Researcher: The target is a bacterial SWIM zinc finger family protein, possibly just one domain of it.

Target sequence: MDLMTFIGKSSEANIGKAIREFSFRPPRVEIVEERENLVKAYVSTSEGGNFAVMLSEDTASCGCRDNFQKGEICKHILVLVFHLIKERNP

Starting nanobody, numbered sequentially: QVQLQESGGGLVQAGGSLRLSCAASGTSVSLYDMGWYRQAPGKERELVAGIHRNGVLVYADSVKGRFTISRDNAKNTVYLQMNSLKPEDTAVYYCAVIEPRGPGGGRNKHYWGQGTQVTVSS

Here is the predicted structure of the unmutated complex.
């Protein structure tokens, strides 16, 4: 799974929102399942909520309204992506 | 041609339950994101619950913990189980198939059913 693909599909605004989550108060990421081409997690941010996020080969989905209605890579997906990149490149 | 038929609405007392059904034809419910929306008089239509085709679920804050969306691919039907109903849940409920827009990133296209009335009395 190429995590950079999800970043490349993201708006500048949502990237900024996700980066800011790491600057002030670390977001909570709870990994439920992690395989070569599948990640399932729950993500909580400074605004609250506990959203299911799923990454597969080239597809990302989130339990938030913005992802469902707009089809965009939301900040919750990006928080998970950034978390995984940091985990794999300490 | 996609057709959606909602059923299961009605009058129920506060605290009661209803199960809405959305039978689809002309497409498979497994191929698209599916959603339940509602519209109360004088208000905009709002998302109540959604199911991504990969199974990830979406709920409005106002219904989380009370409503459950599910999909039965064999019956080509999407359900909305509504528990602990409140007068504020009174609305016409619409099923939708959500077709993703092609390249260029516009908003997703919705195909709507005719709606089913849910009325919750105090």
């Amino acid at each position: 799974m190429d995590l950079m693909t999800f970043i490349g599909k993201s708006s500048e605004a949502n990237i900024g929102k996700a980066i800011r989550e790491f600057s002030f108060r670390p977001p909570r990421v709870e990994i439920v399942e992690e395989r070569e081409n599948l990640v399932k997690a729950y993500v909580s941010t400074s605004e609250g909520g506990n959203f299911a996020v799923m990454l597969s080969e080239d597809t990302a989905s989130c339990g938030c309204r913005d992802n469902f209605q707009k089809g965009e890579i939301c900040k919750h997906i990006l928080v998970l992506v950034f978390h995984l990149i940091k985990e794999r490149n300490p | 041609q996609v057709q959606l038929q909602e059923s299961g609405g009605g009058l129920v007392q506060a605290g009661g339950s209803l199960r809405l059904s959305c039978a689809a034809s002309g497409t498979s419910v497994s191929l698209y994101d599916m959603g339940w929306y509602r519209q109360a008089p004088g208000k905009e239509r709002e998302l109540v619950a959604g199911i991504h085709r990969n199974g990830v679920l979406v709920y409005a804050d106002s219904v989380k913990g009370r409503f459950t969306i599910s999909r039965d691919n064999a019956k080509n039907t999407v359900y909305l189980q509504m528990n602990s109903l409140k007068p504020e849940d009174t609305a016409v409920y619409y099923c939708a198939v959500i077709e993703p827009r092609g390249p260029g990133g516009g908003r997703n296209k919705h195909y709507w059913g005719q709606g089913t009335q849910v009325t919750v009395s105090s």

Modeller: All structures and binding changes here are computed, not measured, and reflect how a structure prediction model judges each variant's interface.

Researcher: The first mutant is V58->T/Y59->W/N108->I. In the binder's CDR2, V58 packs against target G63 and F68, and Y59 grazes G63. N108, in CDR3, brushes the target from F68 to G71. What happens?

Modeller: Predicted binding is far weaker, and no reliable pose emerges. Threonine puts a hydroxyl into a nonpolar contact, which may be costly, but the three mutations cannot be separated.

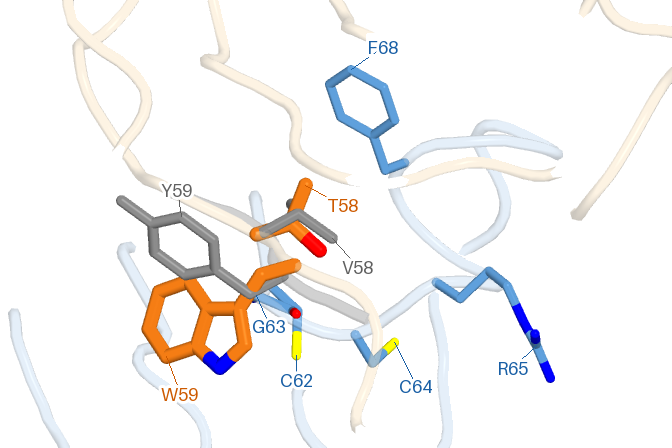
V58->T/Y59->W laid onto the earlier pose near target G63 and F68, with old side chains gray, new ones orange and target residues blue. In every panel, a dashed line is a polar contact in that particular model; the text goes by what most predictions agree on, which may be fewer bonds.

Researcher: What about I51->T? This CDR2 isoleucine only skims target F68.

Modeller: It is predicted to be neutral. Threonine skims F68 too, so the position probably contributes little directly. The starting design remains the incumbent.

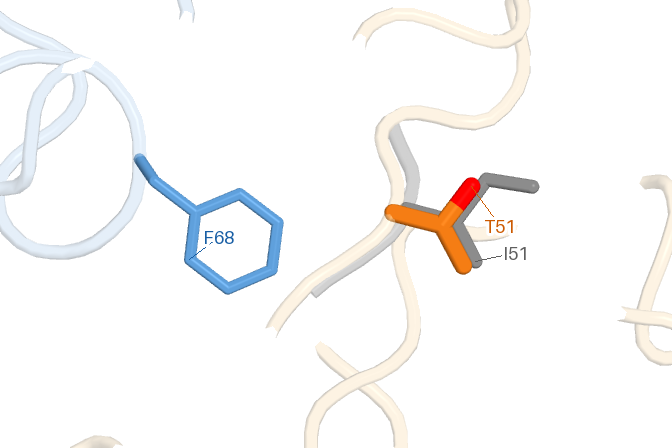
I51->T beside target F68.

Researcher: Next is D33->S/V56->R/Y59->N. D33 in CDR1 rests on target F68, V56 in CDR2 packs against target M54, S61 and C62, and Y59 lightly touches G63.

Modeller: This mutant is predicted to bind much worse and has no dependable placement. A long, charged arginine may fit poorly where a compact valine lay against the target's strands, though either other mutation could contribute.

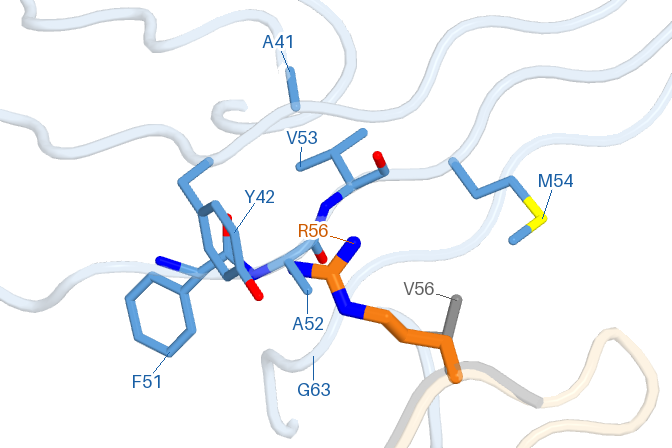
V56->R overlaid on the earlier pose, near target A52, M54 and G63.

Researcher: And N54->V? The binder's N54, in CDR2, lies against the target's M54 and hydrogen-bonds to its S61.

Modeller: Predicted binding is essentially unchanged, so the incumbent stays. Valine loses the hydrogen bond but still packs on the methionine. Either that bond is worth little or the nonpolar contact makes up for it.

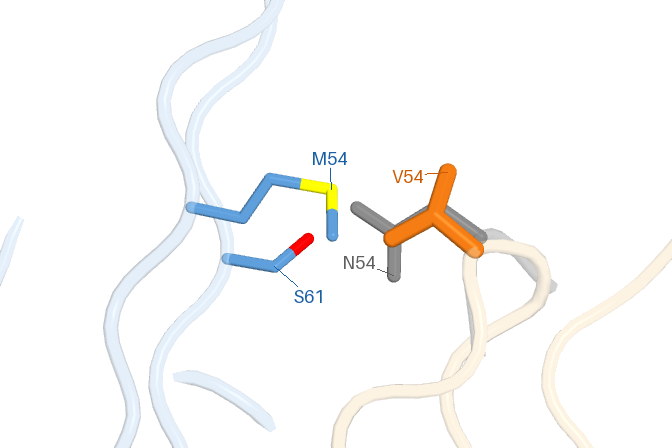
N54->V with target M54 and S61.

Researcher: How does D33->N/R101->Y/H110->Y fare? D33 packs on target F68, while the two CDR3 residues have no consistent contact with the target.

Modeller: Predicted binding is improved, and this becomes the incumbent with all three mutations. N33 still packs on F68, Y101 makes no lasting contact, and Y110 just reaches target Q69. A neutral amide may suit the neighborhood of an aromatic ring better than a carboxylate does, but the contacts change too little to explain the gain or assign it to one mutation.

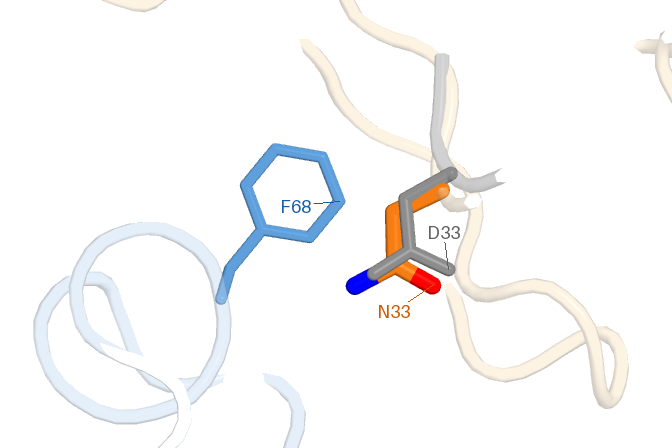
D33->N next to target F68.

Researcher: On that background, take V58->I alone. The valine sits against target G63 and F68.

Modeller: It is predicted to be strongly deleterious, leaving no trustworthy pose. Isoleucine adds just one carbon and keeps the branched, nonpolar character. I infer a close fit here, since a loop glycine lets a partner come right up to the target's backbone, with little room to spare.

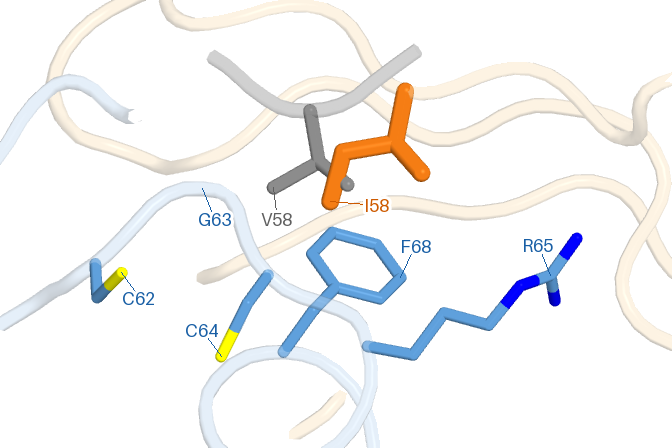
V58->I near target G63, C64 and F68.

Researcher: Consider G50->Y/V56->L/Y110->G. G50 in CDR2 grazes target F68, V56 covers target M54, S61 and C62, and Y110 brushes Q69.

Modeller: The mutant is predicted to bind far more weakly, and the model cannot place it with confidence. Tyrosine could crowd F68 and leucine could spoil the fit on the strands, while glycine makes CDR3 more flexible. Which matters most is unresolved.

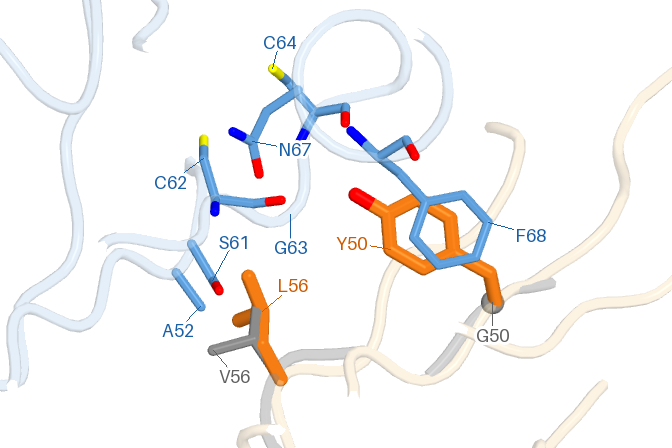
G50->Y/V56->L superimposed on the earlier pose, with target S61, C62 and F68.

Researcher: Then G50->L/H52->W/V58->L, all in CDR2. G50 and V58 border target F68, with V58 also on G63. H52 packs on target S61 and F68 and hydrogen-bonds to S61, N67 and the backbone of C62.

Modeller: Predicted binding is greatly reduced, with no convincing pose. All three add bulk around F68. Histidine's small ring has two nitrogens available for hydrogen bonds, an arrangement tryptophan cannot copy. Both crowding and lost bonds are plausible causes.

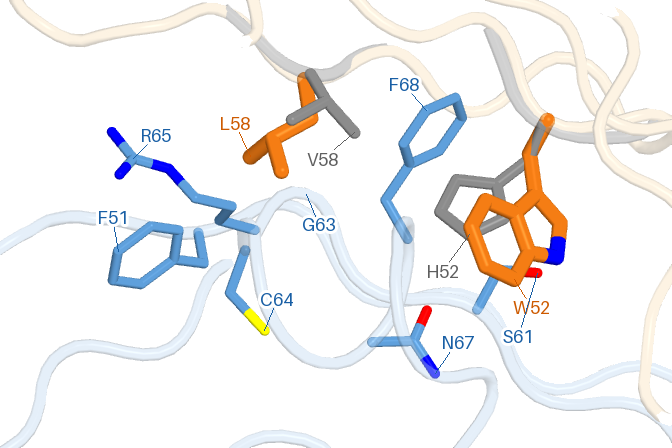
H52->W/V58->L laid onto the earlier pose, among target S61, G63, N67 and F68.

Researcher: What of N33->D/N54->P/Y110->F? N33 packs on target F68, N54 contacts target M54 and bonds to S61, and Y110 touches Q69 lightly.

Modeller: It is predicted to bind much worse, and the pose shifts. D33 stays on F68 and F110 packs on target G71, but P54 has no stable contact. The binder's framework gains hydrogen bonds, from Y37 to the F68 backbone and from the R45 backbone to Q69, and Y37 packs on F68. However, binder L47 leaves Q69, and H52 loses its bonds to C62 and N67. Proline may distort the CDR2 turn, though the restored charge at 33 or the change at 110 could share the blame.

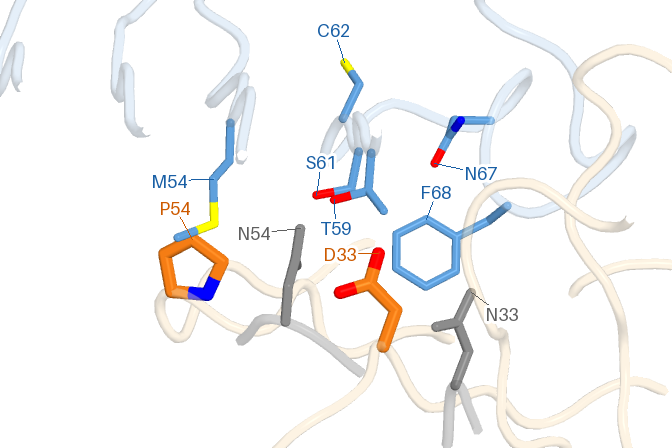
N33->D/N54->P with target M54, S61, N67 and F68.

Researcher: Now I51->L/V58->I/Y110->L. I51 and Y110 make glancing contact with target F68 and Q69 respectively, and V58 packs on G63 and F68.

Modeller: Predicted binding is far weaker, without a credible pose. V58->I does that by itself, so we learn little about the two leucines.

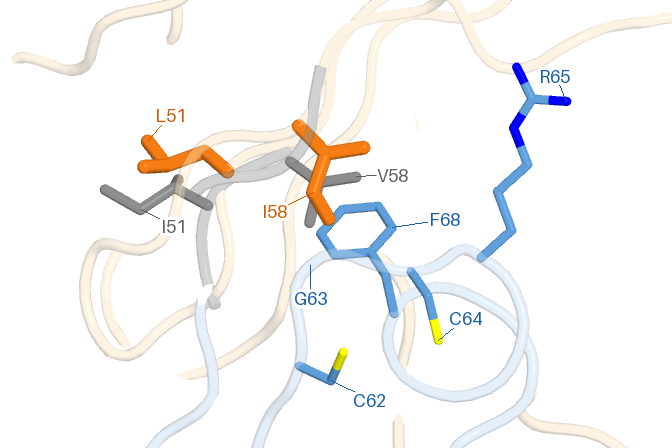
I51->L/V58->I near target G63 and F68.

Researcher: How about V56->N alone, replacing the valine that lies on target M54, S61 and C62?

Modeller: This mutation is predicted to be highly deleterious. Asparagine does form hydrogen bonds, to target S61 and the backbone of target A52, but the valine's packing is gone. Polar groups must give up water to make such bonds, so they probably fail to repay the loss of a well-fitted nonpolar contact.

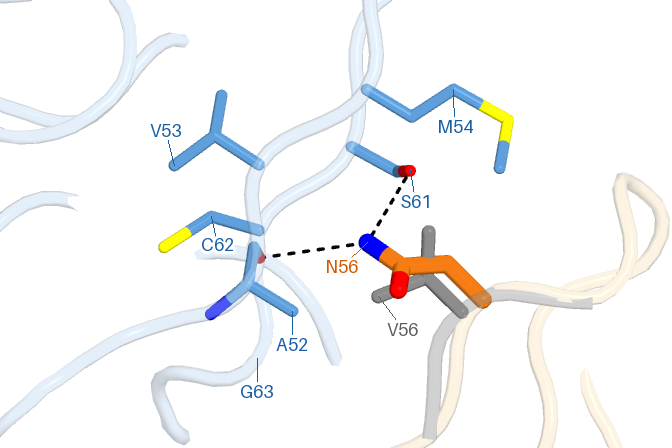
V56->N with target A52, M54, S61 and C62.

Researcher: Next comes M34->Y/G50->V/V58->S. M34 in CDR1 and G50 both skim target F68, while V58 presses against it and G63.

Modeller: The prediction is much weaker binding and no settled pose. Serine gives up nonpolar surface, and valine fills space that glycine left open. Residue 34 usually points into a nanobody's core, where tyrosine might disturb the fold. Any of these could be responsible.

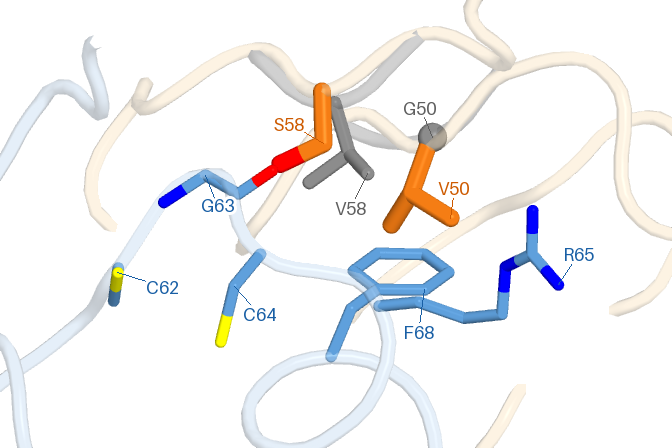
G50->V/V58->S overlaid on the earlier pose, near target G63 and F68.

Researcher: What does N108->Y do? In the incumbent, this CDR3 asparagine hydrogen-bonds to the backbone of target Q69.

Modeller: Predicted binding is about the same, and the mutation is not kept. Tyrosine gives up the bond and packs along target Q69, K70 and G71. That looks like an even trade at a position with room for a large ring.

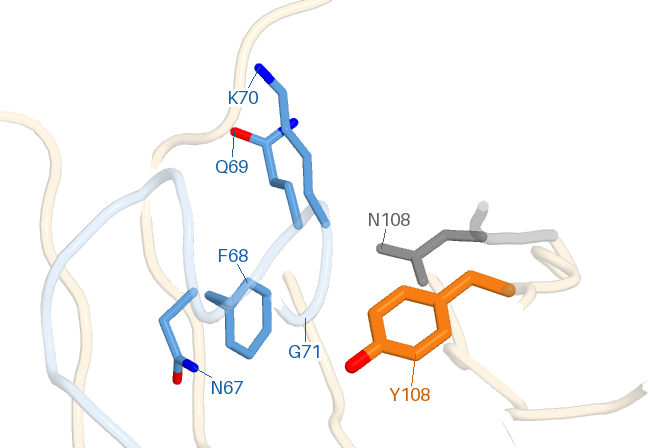
N108->Y beside target Q69, K70 and G71.

Researcher: And V56->A, at the contact with target M54, S61 and C62?

Modeller: It is predicted to bind far worse, with no reliable pose. Alanine is nonpolar but lacks valine's two branching methyl groups, so it probably cannot fill the space. Together with the asparagine result, this suggests that both size and chemistry matter here.

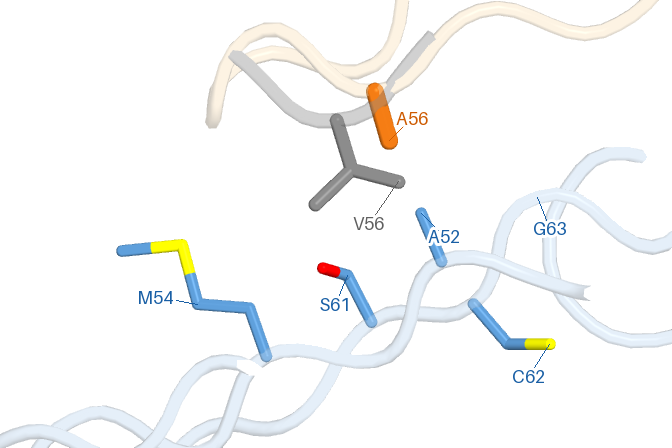
V56->A near target M54, S61 and C62.

Researcher: Take N33->M/H52->T/V56->W. N33 rests on target F68, H52 packs there and bonds to target S61, C62 and N67, and V56 sits on the target's strands.

Modeller: Predicted binding is sharply reduced, and the placement is uncertain. Threonine is probably too short to reproduce histidine's bonds, and tryptophan is much larger than valine. The effect of methionine cannot be disentangled from theirs.

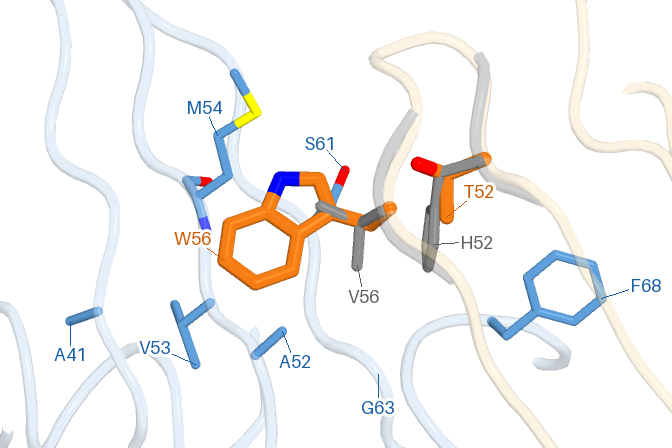
H52->T/V56->W laid onto the earlier pose, with target M54, S61 and F68.

Researcher: What about G35->L? This CDR1 glycine has only a faint contact with target F68.

Modeller: It is predicted to be severely deleterious, and no dependable pose remains. A faint contact need not mean a free position. The absence of a side chain may leave room for F68 or for neighboring binder residues, and leucine would intrude on that space.

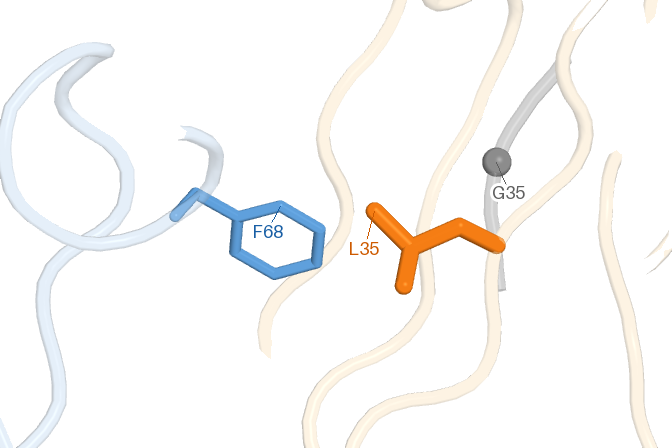
G35->L next to target F68.

Researcher: And N108->T, again replacing the asparagine that bonds to the backbone of target Q69?

Modeller: This mutant is predicted to bind more tightly and becomes the incumbent. Threonine keeps the backbone bond, and the binder's Y37 gains a hydrogen bond to Q69. The shorter, branched residue may hold CDR3 in a way that lets Q69 meet the framework. Tyrosine at 108, which lost the backbone bond, brought no such improvement.

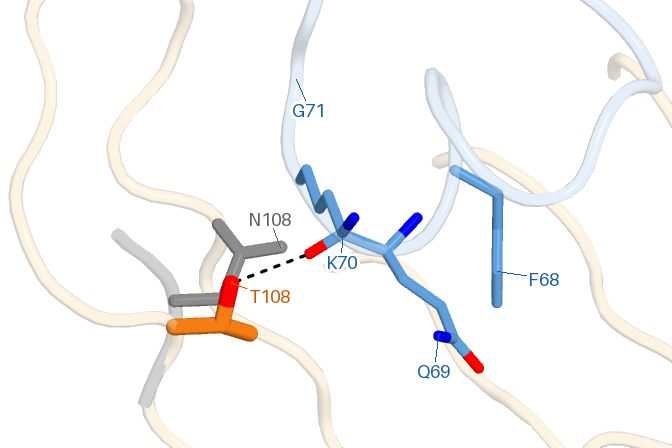
N108->T with target F68, Q69, K70 and G71.

Researcher: Which design comes out best overall?

Modeller: That one, carrying D33->N/R101->Y/N108->T/H110->Y. It is predicted to bind far better than the start, although confidence in its interface is only moderate.

Final sequence: QVQLQESGGGLVQAGGSLRLSCAASGTSVSLYNMGWYRQAPGKERELVAGIHRNGVLVYADSVKGRFTISRDNAKNTVYLQMNSLKPEDTAVYYCAVIEPYGPGGGRTKYYWGQGTQVTVSS

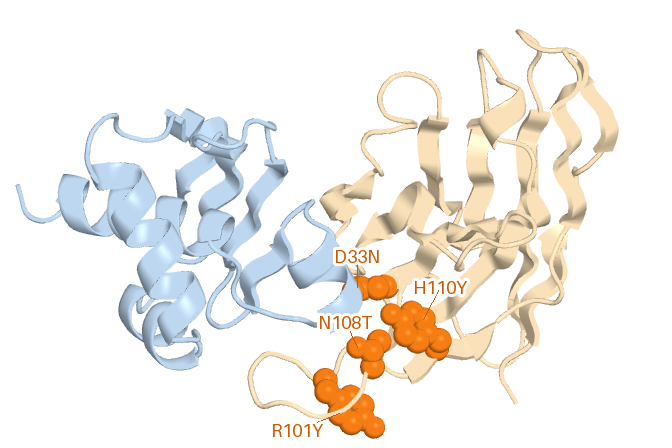
The whole final complex, with the target pale blue, the binder pale orange and the side chains that differ from the start as orange spheres.

Researcher: So what does this target want from a binder?

Modeller: The predictions favor a close fit around the target's helical F68, which is surrounded by binder N33, L47, H52, V58 and I98, with N33 also bonding to its backbone. They favor valine at binder 56, against target M54, S61 and C62, and at binder 58, against G63 and F68. Histidine at 52 supplies hydrogen bonds to target N67 and the C62 backbone and seems worth keeping, though it is never changed alone.

Target Q69 is another anchor, with binder L47 packing on it, Y37 bonding to it, and a small polar threonine at 108 bonding to its backbone. Further along, binder P100 and the G102 backbone engage target K70, and P103 meets target K9. The mutations at 33, 101 and 110 are supported only as a set. There is some latitude at binder 51, 54 and 108, which accept threonine, valine and tyrosine respectively.

The predictions argue against shrinking binder 56 or making it polar, enlarging 58 even slightly, and putting bulk at G35. Larger residues at 50 or 56 and proline at 54 also look risky, but that evidence comes only from combined mutations. On this target, a new hydrogen bond is not predicted to make up for losing snug packing on the strands.